The target is a plasmid stabilization protein from Pseudomonadota: MNYRIRFHPLVARDLDAIARWILDYAGPDAAARKLGEIEAAIATLKAMPHKGSLRDEIAPGLRAIPAGRKAVIAFVVDDDQREVLIYAVTYGGADWAMRSSARSR

The starting binder is a nanobody: EVKLVESGGGLVQPGGSLRLSCAASGFTFSPNIAGWYRQTPGKQRDLVADIFSNGGTIYGDSVKGRFTISRDNTKNTVYLQMNSLKPEDTAVYYCAAYSRSDGSRFYWGQGTQVTVSS

Folding the sequences together gives this model.
Amino acid sequence: MNYRIRFHPLVARDLDAIARWILDYAGPDAAARKLGEIEAAIATLKAMPHKGSLRDEIAPGLRAIPAGRKAVIAFVVDDDQREVLIYAVTYGGADWAMRSSARSR
Amino acid sequence: EVKLVESGGGLVQPGGSLRLSCAASGFTFSPNIAGWYRQTPGKQRDLVADIFSNGGTIYGDSVKGRFTISRDNTKNTVYLQMNSLKPEDTAVYYCAAYSRSDGSRFYWGQGTQVTVSS
């Protein structure tokens, strides 16, 4: 039974920033591949919503999974509604906790 | 019908304080995440603070240590206490909440203006 994927309103900005950074650094093919890896990793949460590591020190119940190299997806799970809320996506090897703090910049 | 209503904005001198309130109506307010965002003309909305249903909080770097988000579930209200205000905090402040009760969407308030000026 699949969980529904929902997105924090700032995730679109996260993805745009990641795509622009990779495009400038490594070109359009690399950016497209990384976005594809991020989409694929998010999609696994439909069937396996509780995978990844708990990051309770950042926010209780927050989880994280990698998306290939250097990308991390942070999310929370609502078992009552069978939903996964994607909270943030980060890239570049930085901890998403640092990314979440920097997100407000 | 879900509605978020911000209040408490206004004009304040640098170093002053304001408390914003965001009240929900039209449903039982029980969001997984509620938060405050701000926007200046020509820029995207920026995160000020999020609070999760379990009490966990995340703050924007520019407000950390000065602003405090809290929630009162008995009043269906989320608060933002803003201390040590600076001219750079001038913006329209929006409340947002992710409602789990009906289709899991984010709802936005209409915004309240905060102006920090001498």

The site spans target strands carrying Arg6, Asp78, Glu83, Leu85 and Tyr87, loops carrying His8, Pro9, Ala59 and Pro60, and a helix carrying Arg13. Numbering runs sequentially along each chain, not by an antibody scheme. All structures and changes in binding are predictions rather than measurements. Each mutant is compared with its parent, the best design so far.

Binder Ile58, in the framework, rests against target Tyr87. Is the isoleucine 58 to serine mutant predicted to bind more tightly than the parent?

Result: No, far less tightly. No reliable pose emerges, probably because small, polar serine cannot cover the tyrosine ring as isoleucine does.

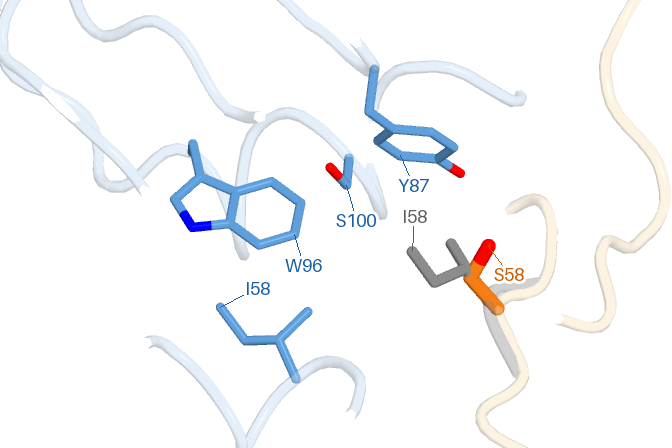
Isoleucine 58 (gray) to serine (orange) is laid onto the parent's pose, with the target's own Ile58, Tyr87 and Trp96 in blue. The close-ups each come from a single predicted structure, whose polar contacts are dashed; the discussion ignores those that don't recur across predictions.

Binder Asn32, in CDR1, has no consistent target contact. How does asparagine 32 to aspartate look for binding?

Result: Poor; predicted binding deteriorates. The pose becomes uncertain, perhaps because the new negative charge repels nearby target Asp78.

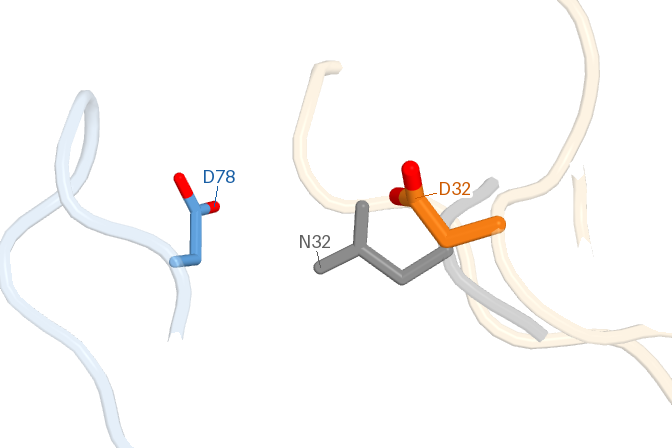
Asparagine 32 to aspartate is shown with target Asp78.

Leucine is an isomer of binder Ile58, which lies against target Tyr87. How does isoleucine 58 to leucine fare?

Result: It is predicted to fare far worse, with no dependable placement. Since serine also fails here, isoleucine's particular branching seems to matter, beyond hydrophobicity alone.

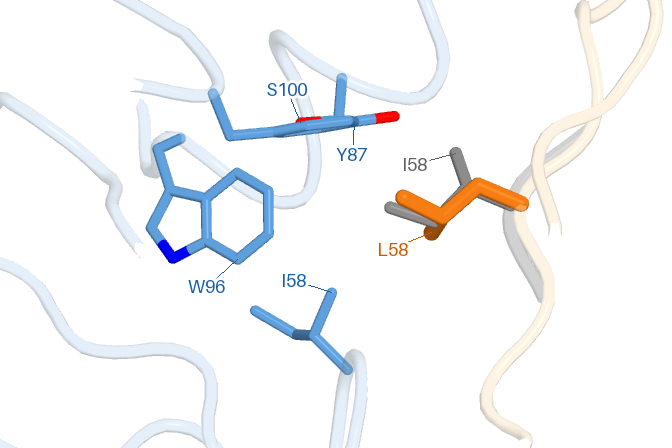
Isoleucine 58 to leucine is laid onto the parent's pose beside target Tyr87 and Trp96.

Binder Gly103, in CDR3, only grazes target Arg6 and Glu83. Does the glycine 103 to tyrosine mutant bind less well in the prediction?

Result: No, about as well, and the parent stays. Tyr103 makes a backbone hydrogen bond with target Arg6, binder Asn32 bonds to target Glu83, and binder Phe52 meets target Val76. However, binder Tyr98 and Ser104 lose their hydrogen bonds to Glu83, and binder Arg100 loses its salt bridge to target Asp80. Gains and losses plausibly cancel.

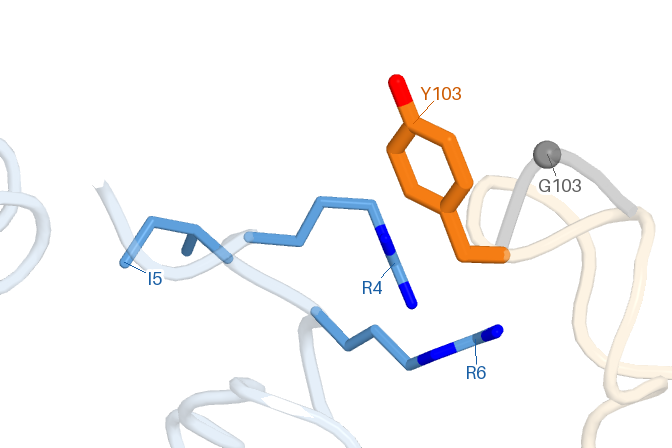
Glycine 103 to tyrosine appears near target Arg4 and Arg6, with the parent laid onto the new pose.

Binder Asn54, in CDR2, touches target Pro60 and hydrogen-bonds to its backbone. Is asparagine 54 to tryptophan expected to tighten binding?

Result: No, it loosens it greatly. The mutant finds no convincing pose; the bulky ring probably cannot fit where the small amide reaches the backbone.

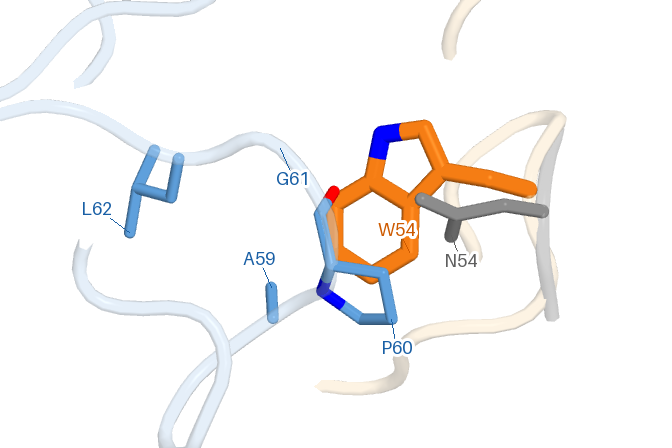
Asparagine 54 to tryptophan is laid onto the parent's pose beside target Ala59 and Pro60.

Binder Phe106, in CDR3, sits against target His8, Pro9 and Leu85. How does phenylalanine 106 to tryptophan look?

Result: Promising: predicted binding improves, and this mutant becomes the parent. Trp106 keeps His8 and Pro9 but leaves Leu85. The pose shifts, and binder Arg100 trades its salt bridge with target Asp80 for one with Glu83. The broader ring may suit the histidine and proline better, though the rearrangement could also contribute.

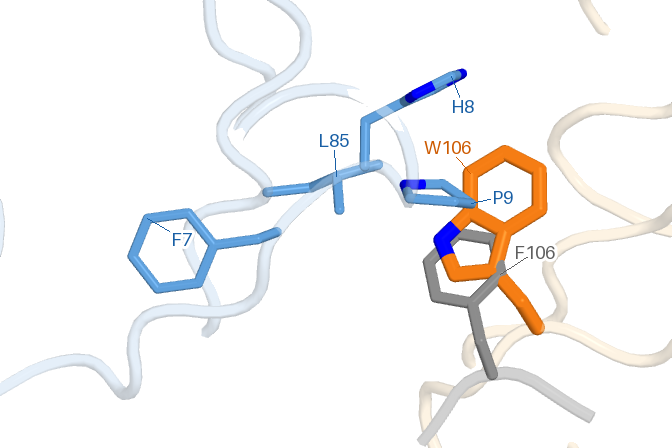
Phenylalanine 106 to tryptophan is shown with target His8, Pro9 and Leu85.

In this parent, binder Asn54 still leans on target Pro60. How does asparagine 54 to leucine fare?

Result: It fares far worse in the prediction, and its pose is unresolved. Leucine is close to asparagine in size, so bulk alone is unlikely to explain both failures here. A small polar group probably suits the exposed target backbone.

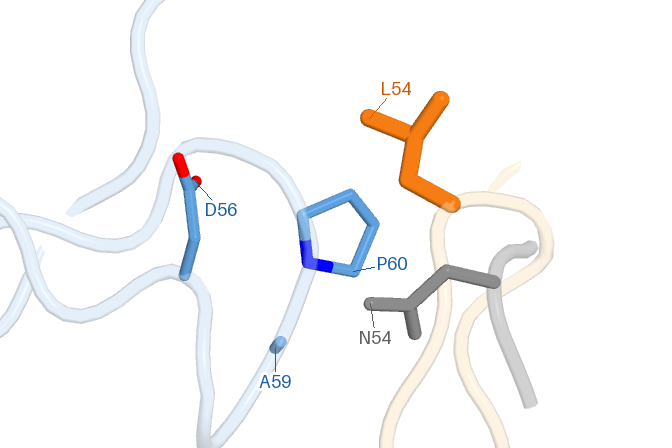
Asparagine 54 to leucine is laid onto the parent's pose beside target Asp56, Ala59 and Pro60.

Binder Gly56, in CDR2, makes no lasting contact with the target. Is the glycine 56 to isoleucine mutant predicted to bind less well?

Result: Yes, much less well, with no trustworthy pose. No lost contact explains this, but a branched side chain may crowd the neighboring target loop or strain a turn that needs glycine.

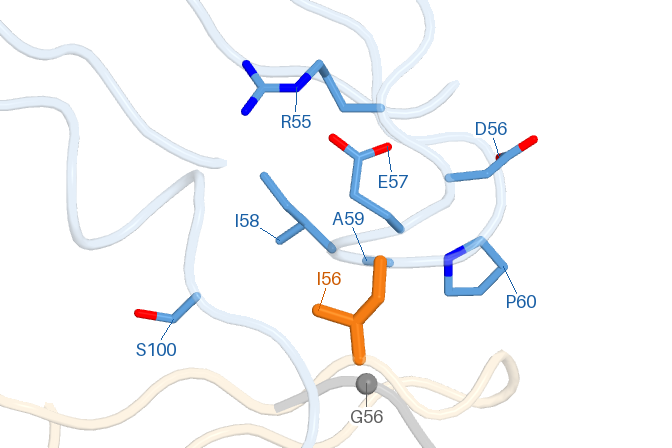
Glycine 56 to isoleucine is laid onto the parent's pose beside target Arg55 through Pro60.

Binder Trp106 covers target His8 and Pro9. Does tryptophan 106 to valine give tighter modelled binding?

Result: No, far weaker. The binder cannot be placed reliably, and valine is probably too short to cover those rings.

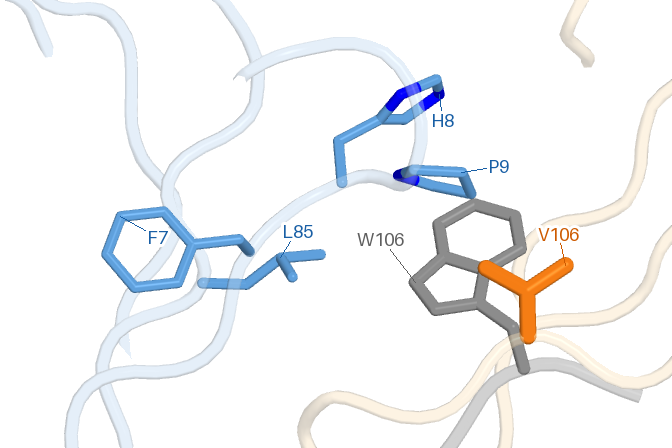
Tryptophan 106 to valine is laid onto the parent's pose beside target His8 and Pro9.

Binder Phe52, in CDR2, presses against target Ala59 and Tyr87. How does phenylalanine 52 to isoleucine look?

Result: Very poor; computed binding deteriorates sharply, leaving the pose in doubt. The replacement stays hydrophobic but lacks the flat ring that likely fits against Tyr87.

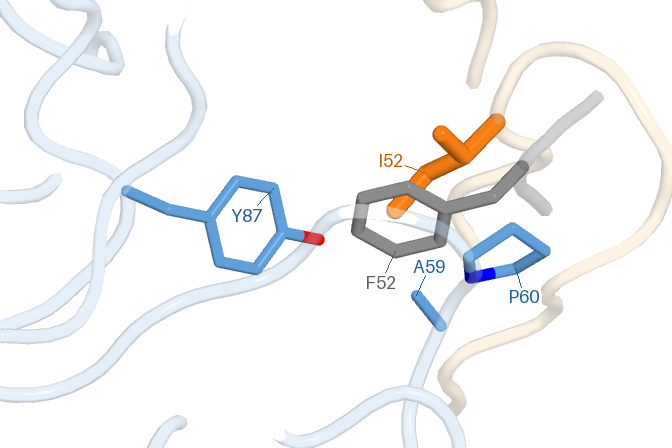
Phenylalanine 52 to isoleucine is shown with target Ala59, Pro60 and Tyr87.

Binder Asp50, in CDR2, hydrogen-bonds to target His8 and Tyr87. How does aspartate 50 to tyrosine fare?

Result: It is predicted to fare far worse, without a settled pose. The compact carboxylate can accept hydrogen bonds from both partners, whereas tyrosine probably overshoots and crowds them.

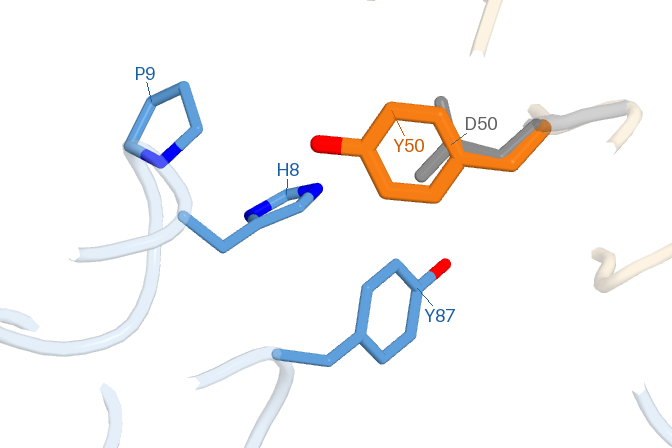
Aspartate 50 to tyrosine is laid onto the parent's pose beside target His8 and Tyr87.

Binder Tyr98, in CDR3, touches and hydrogen-bonds to target Glu83. Is the tyrosine 98 to histidine mutant expected to bind less well?

Result: No, about as well, and the replacement is not kept. His98 hardly reaches Glu83, and binder Arg100 loses its salt bridge there and its packing against target Asp78. New contacts may compensate: binder Ile33 meets target Leu85, and binder Phe52 meets target Val76.

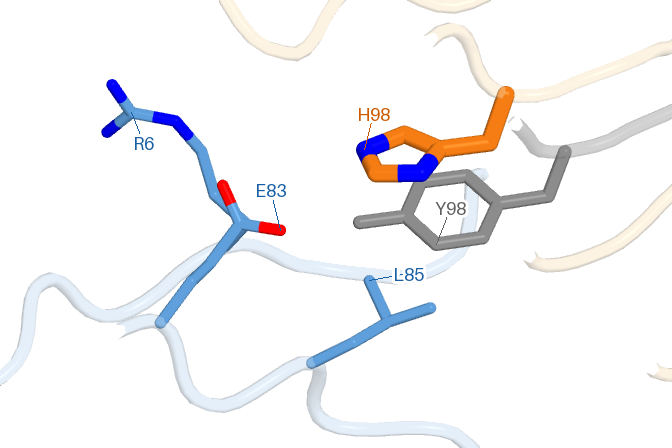
Tyrosine 98 to histidine is shown with target Arg6, Glu83 and Leu85.

Binder Trp106 presents an aromatic surface to target His8 and Pro9. Is tryptophan 106 to leucine predicted to tighten binding?

Result: No, it weakens it greatly, and no clear pose emerges. Leucine and valine both fail where phenylalanine and tryptophan serve, suggesting that this patch needs a broad, flat ring.

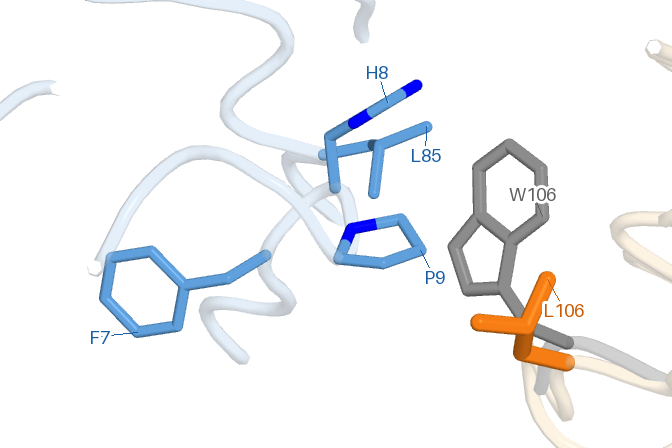
Tryptophan 106 to leucine is laid onto the parent's pose beside target His8 and Pro9.

Binder Arg100, in CDR3, forms salt bridges with target Asp78 and Glu83. How does arginine 100 to asparagine look?

Result: Very promising: predicted binding improves greatly, and this mutant, still carrying Trp106, becomes the parent. Asn100 hydrogen-bonds to both acids and nestles against target Gln81 and Glu83, while binder Asn32 gains a hydrogen bond to Asp78. A short amide may fit more closely and lose less freedom on binding than long, flexible arginine, outweighing the lost charge attraction.

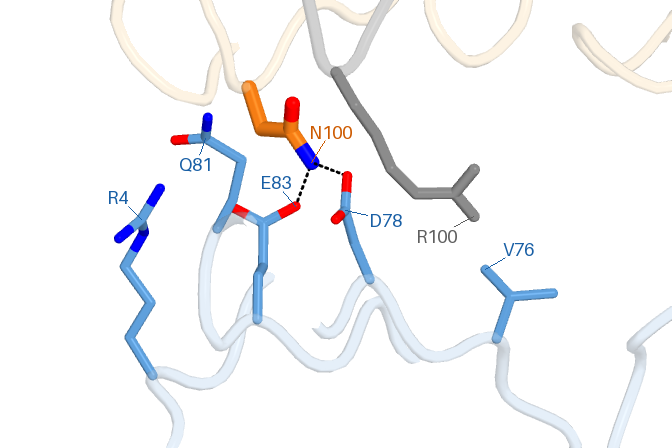
Arginine 100 to asparagine is shown with target Asp78, Gln81 and Glu83.

Binder Ile33, in CDR1, now only brushes target Leu85. How does isoleucine 33 to methionine fare?

Result: It fares worse in the prediction. Met33 lies against target Leu85 and Tyr87, so the contacts do not explain the decline. Holding a more flexible side chain still may be costly.

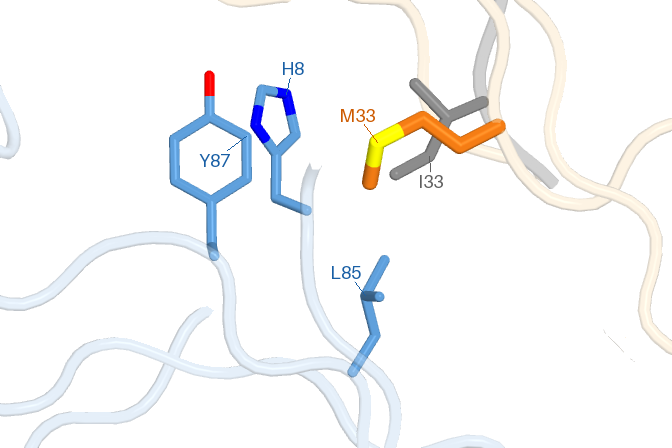
Isoleucine 33 to methionine is shown with target His8, Leu85 and Tyr87.

Binder Phe52 still rests on target Tyr87. Is the phenylalanine 52 to leucine mutant predicted to bind less well?

Result: Yes, less well. Leu52 loses Tyr87 and only skims target Ala59 and Pro60. As with isoleucine, the missing aromatic ring is the likely cause.

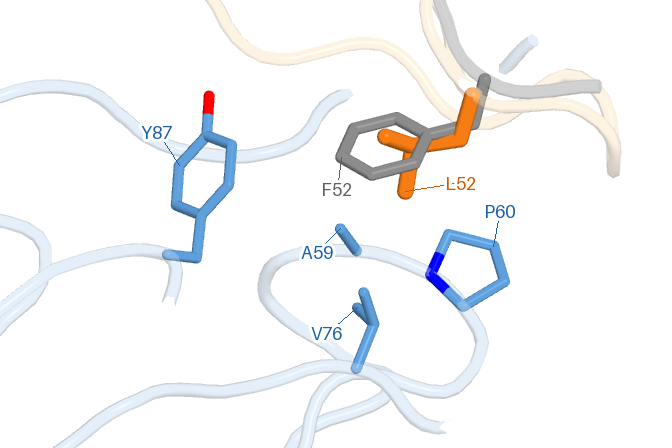
Phenylalanine 52 to leucine is shown with target Ala59, Pro60 and Tyr87.

The best design combines phenylalanine 106 to tryptophan with arginine 100 to asparagine: EVKLVESGGGLVQPGGSLRLSCAASGFTFSPNIAGWYRQTPGKQRDLVADIFSNGGTIYGDSVKGRFTISRDNTKNTVYLQMNSLKPEDTAVYYCAAYSNSDGSRWYWGQGTQVTVSS

It is predicted to bind far better than the starting nanobody, and its interface is modelled with confidence.

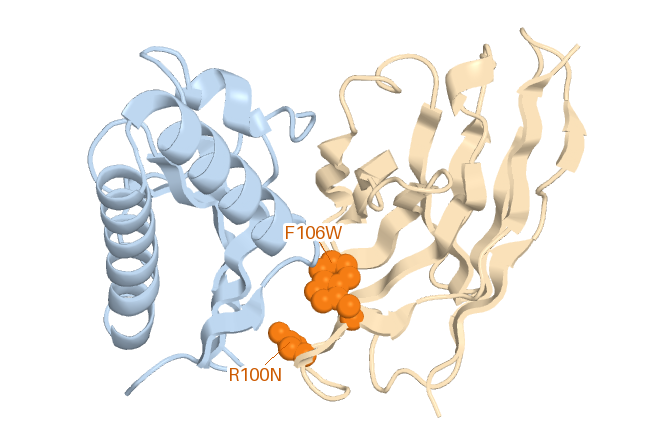
The final complex shows the target in pale blue and the binder in pale orange, with Trp106 and Asn100 as orange spheres.

Against this target, the predictions favor aromatic rings at binder positions 106 and 52. Tryptophan does best at 106, covering target His8 and Pro9 and, in the final model, hydrogen-bonding to the backbone of target Phe7. Phenylalanine at 52 and isoleucine at 58 suit target Tyr87.

They also favor short polar side chains on the binder: Asp50 for target His8 and Tyr87, Asn54 for the backbone of target Pro60, Asn100 for target Asp78 and Glu83, and Asn32 for Asp78. Framework contacts from binder Tyr37 to target His8 and from binder Asp46 to target Arg13 persist, though no mutant tests them. Histidine at binder position 98 and tyrosine at 103 are tolerated without benefit.

The predictions argue against aliphatic replacements at binder positions 52 and 106, serine or leucine at 58, methionine at 33, a negative charge at 32, and bulky or hydrophobic side chains at 50, 54 and 56.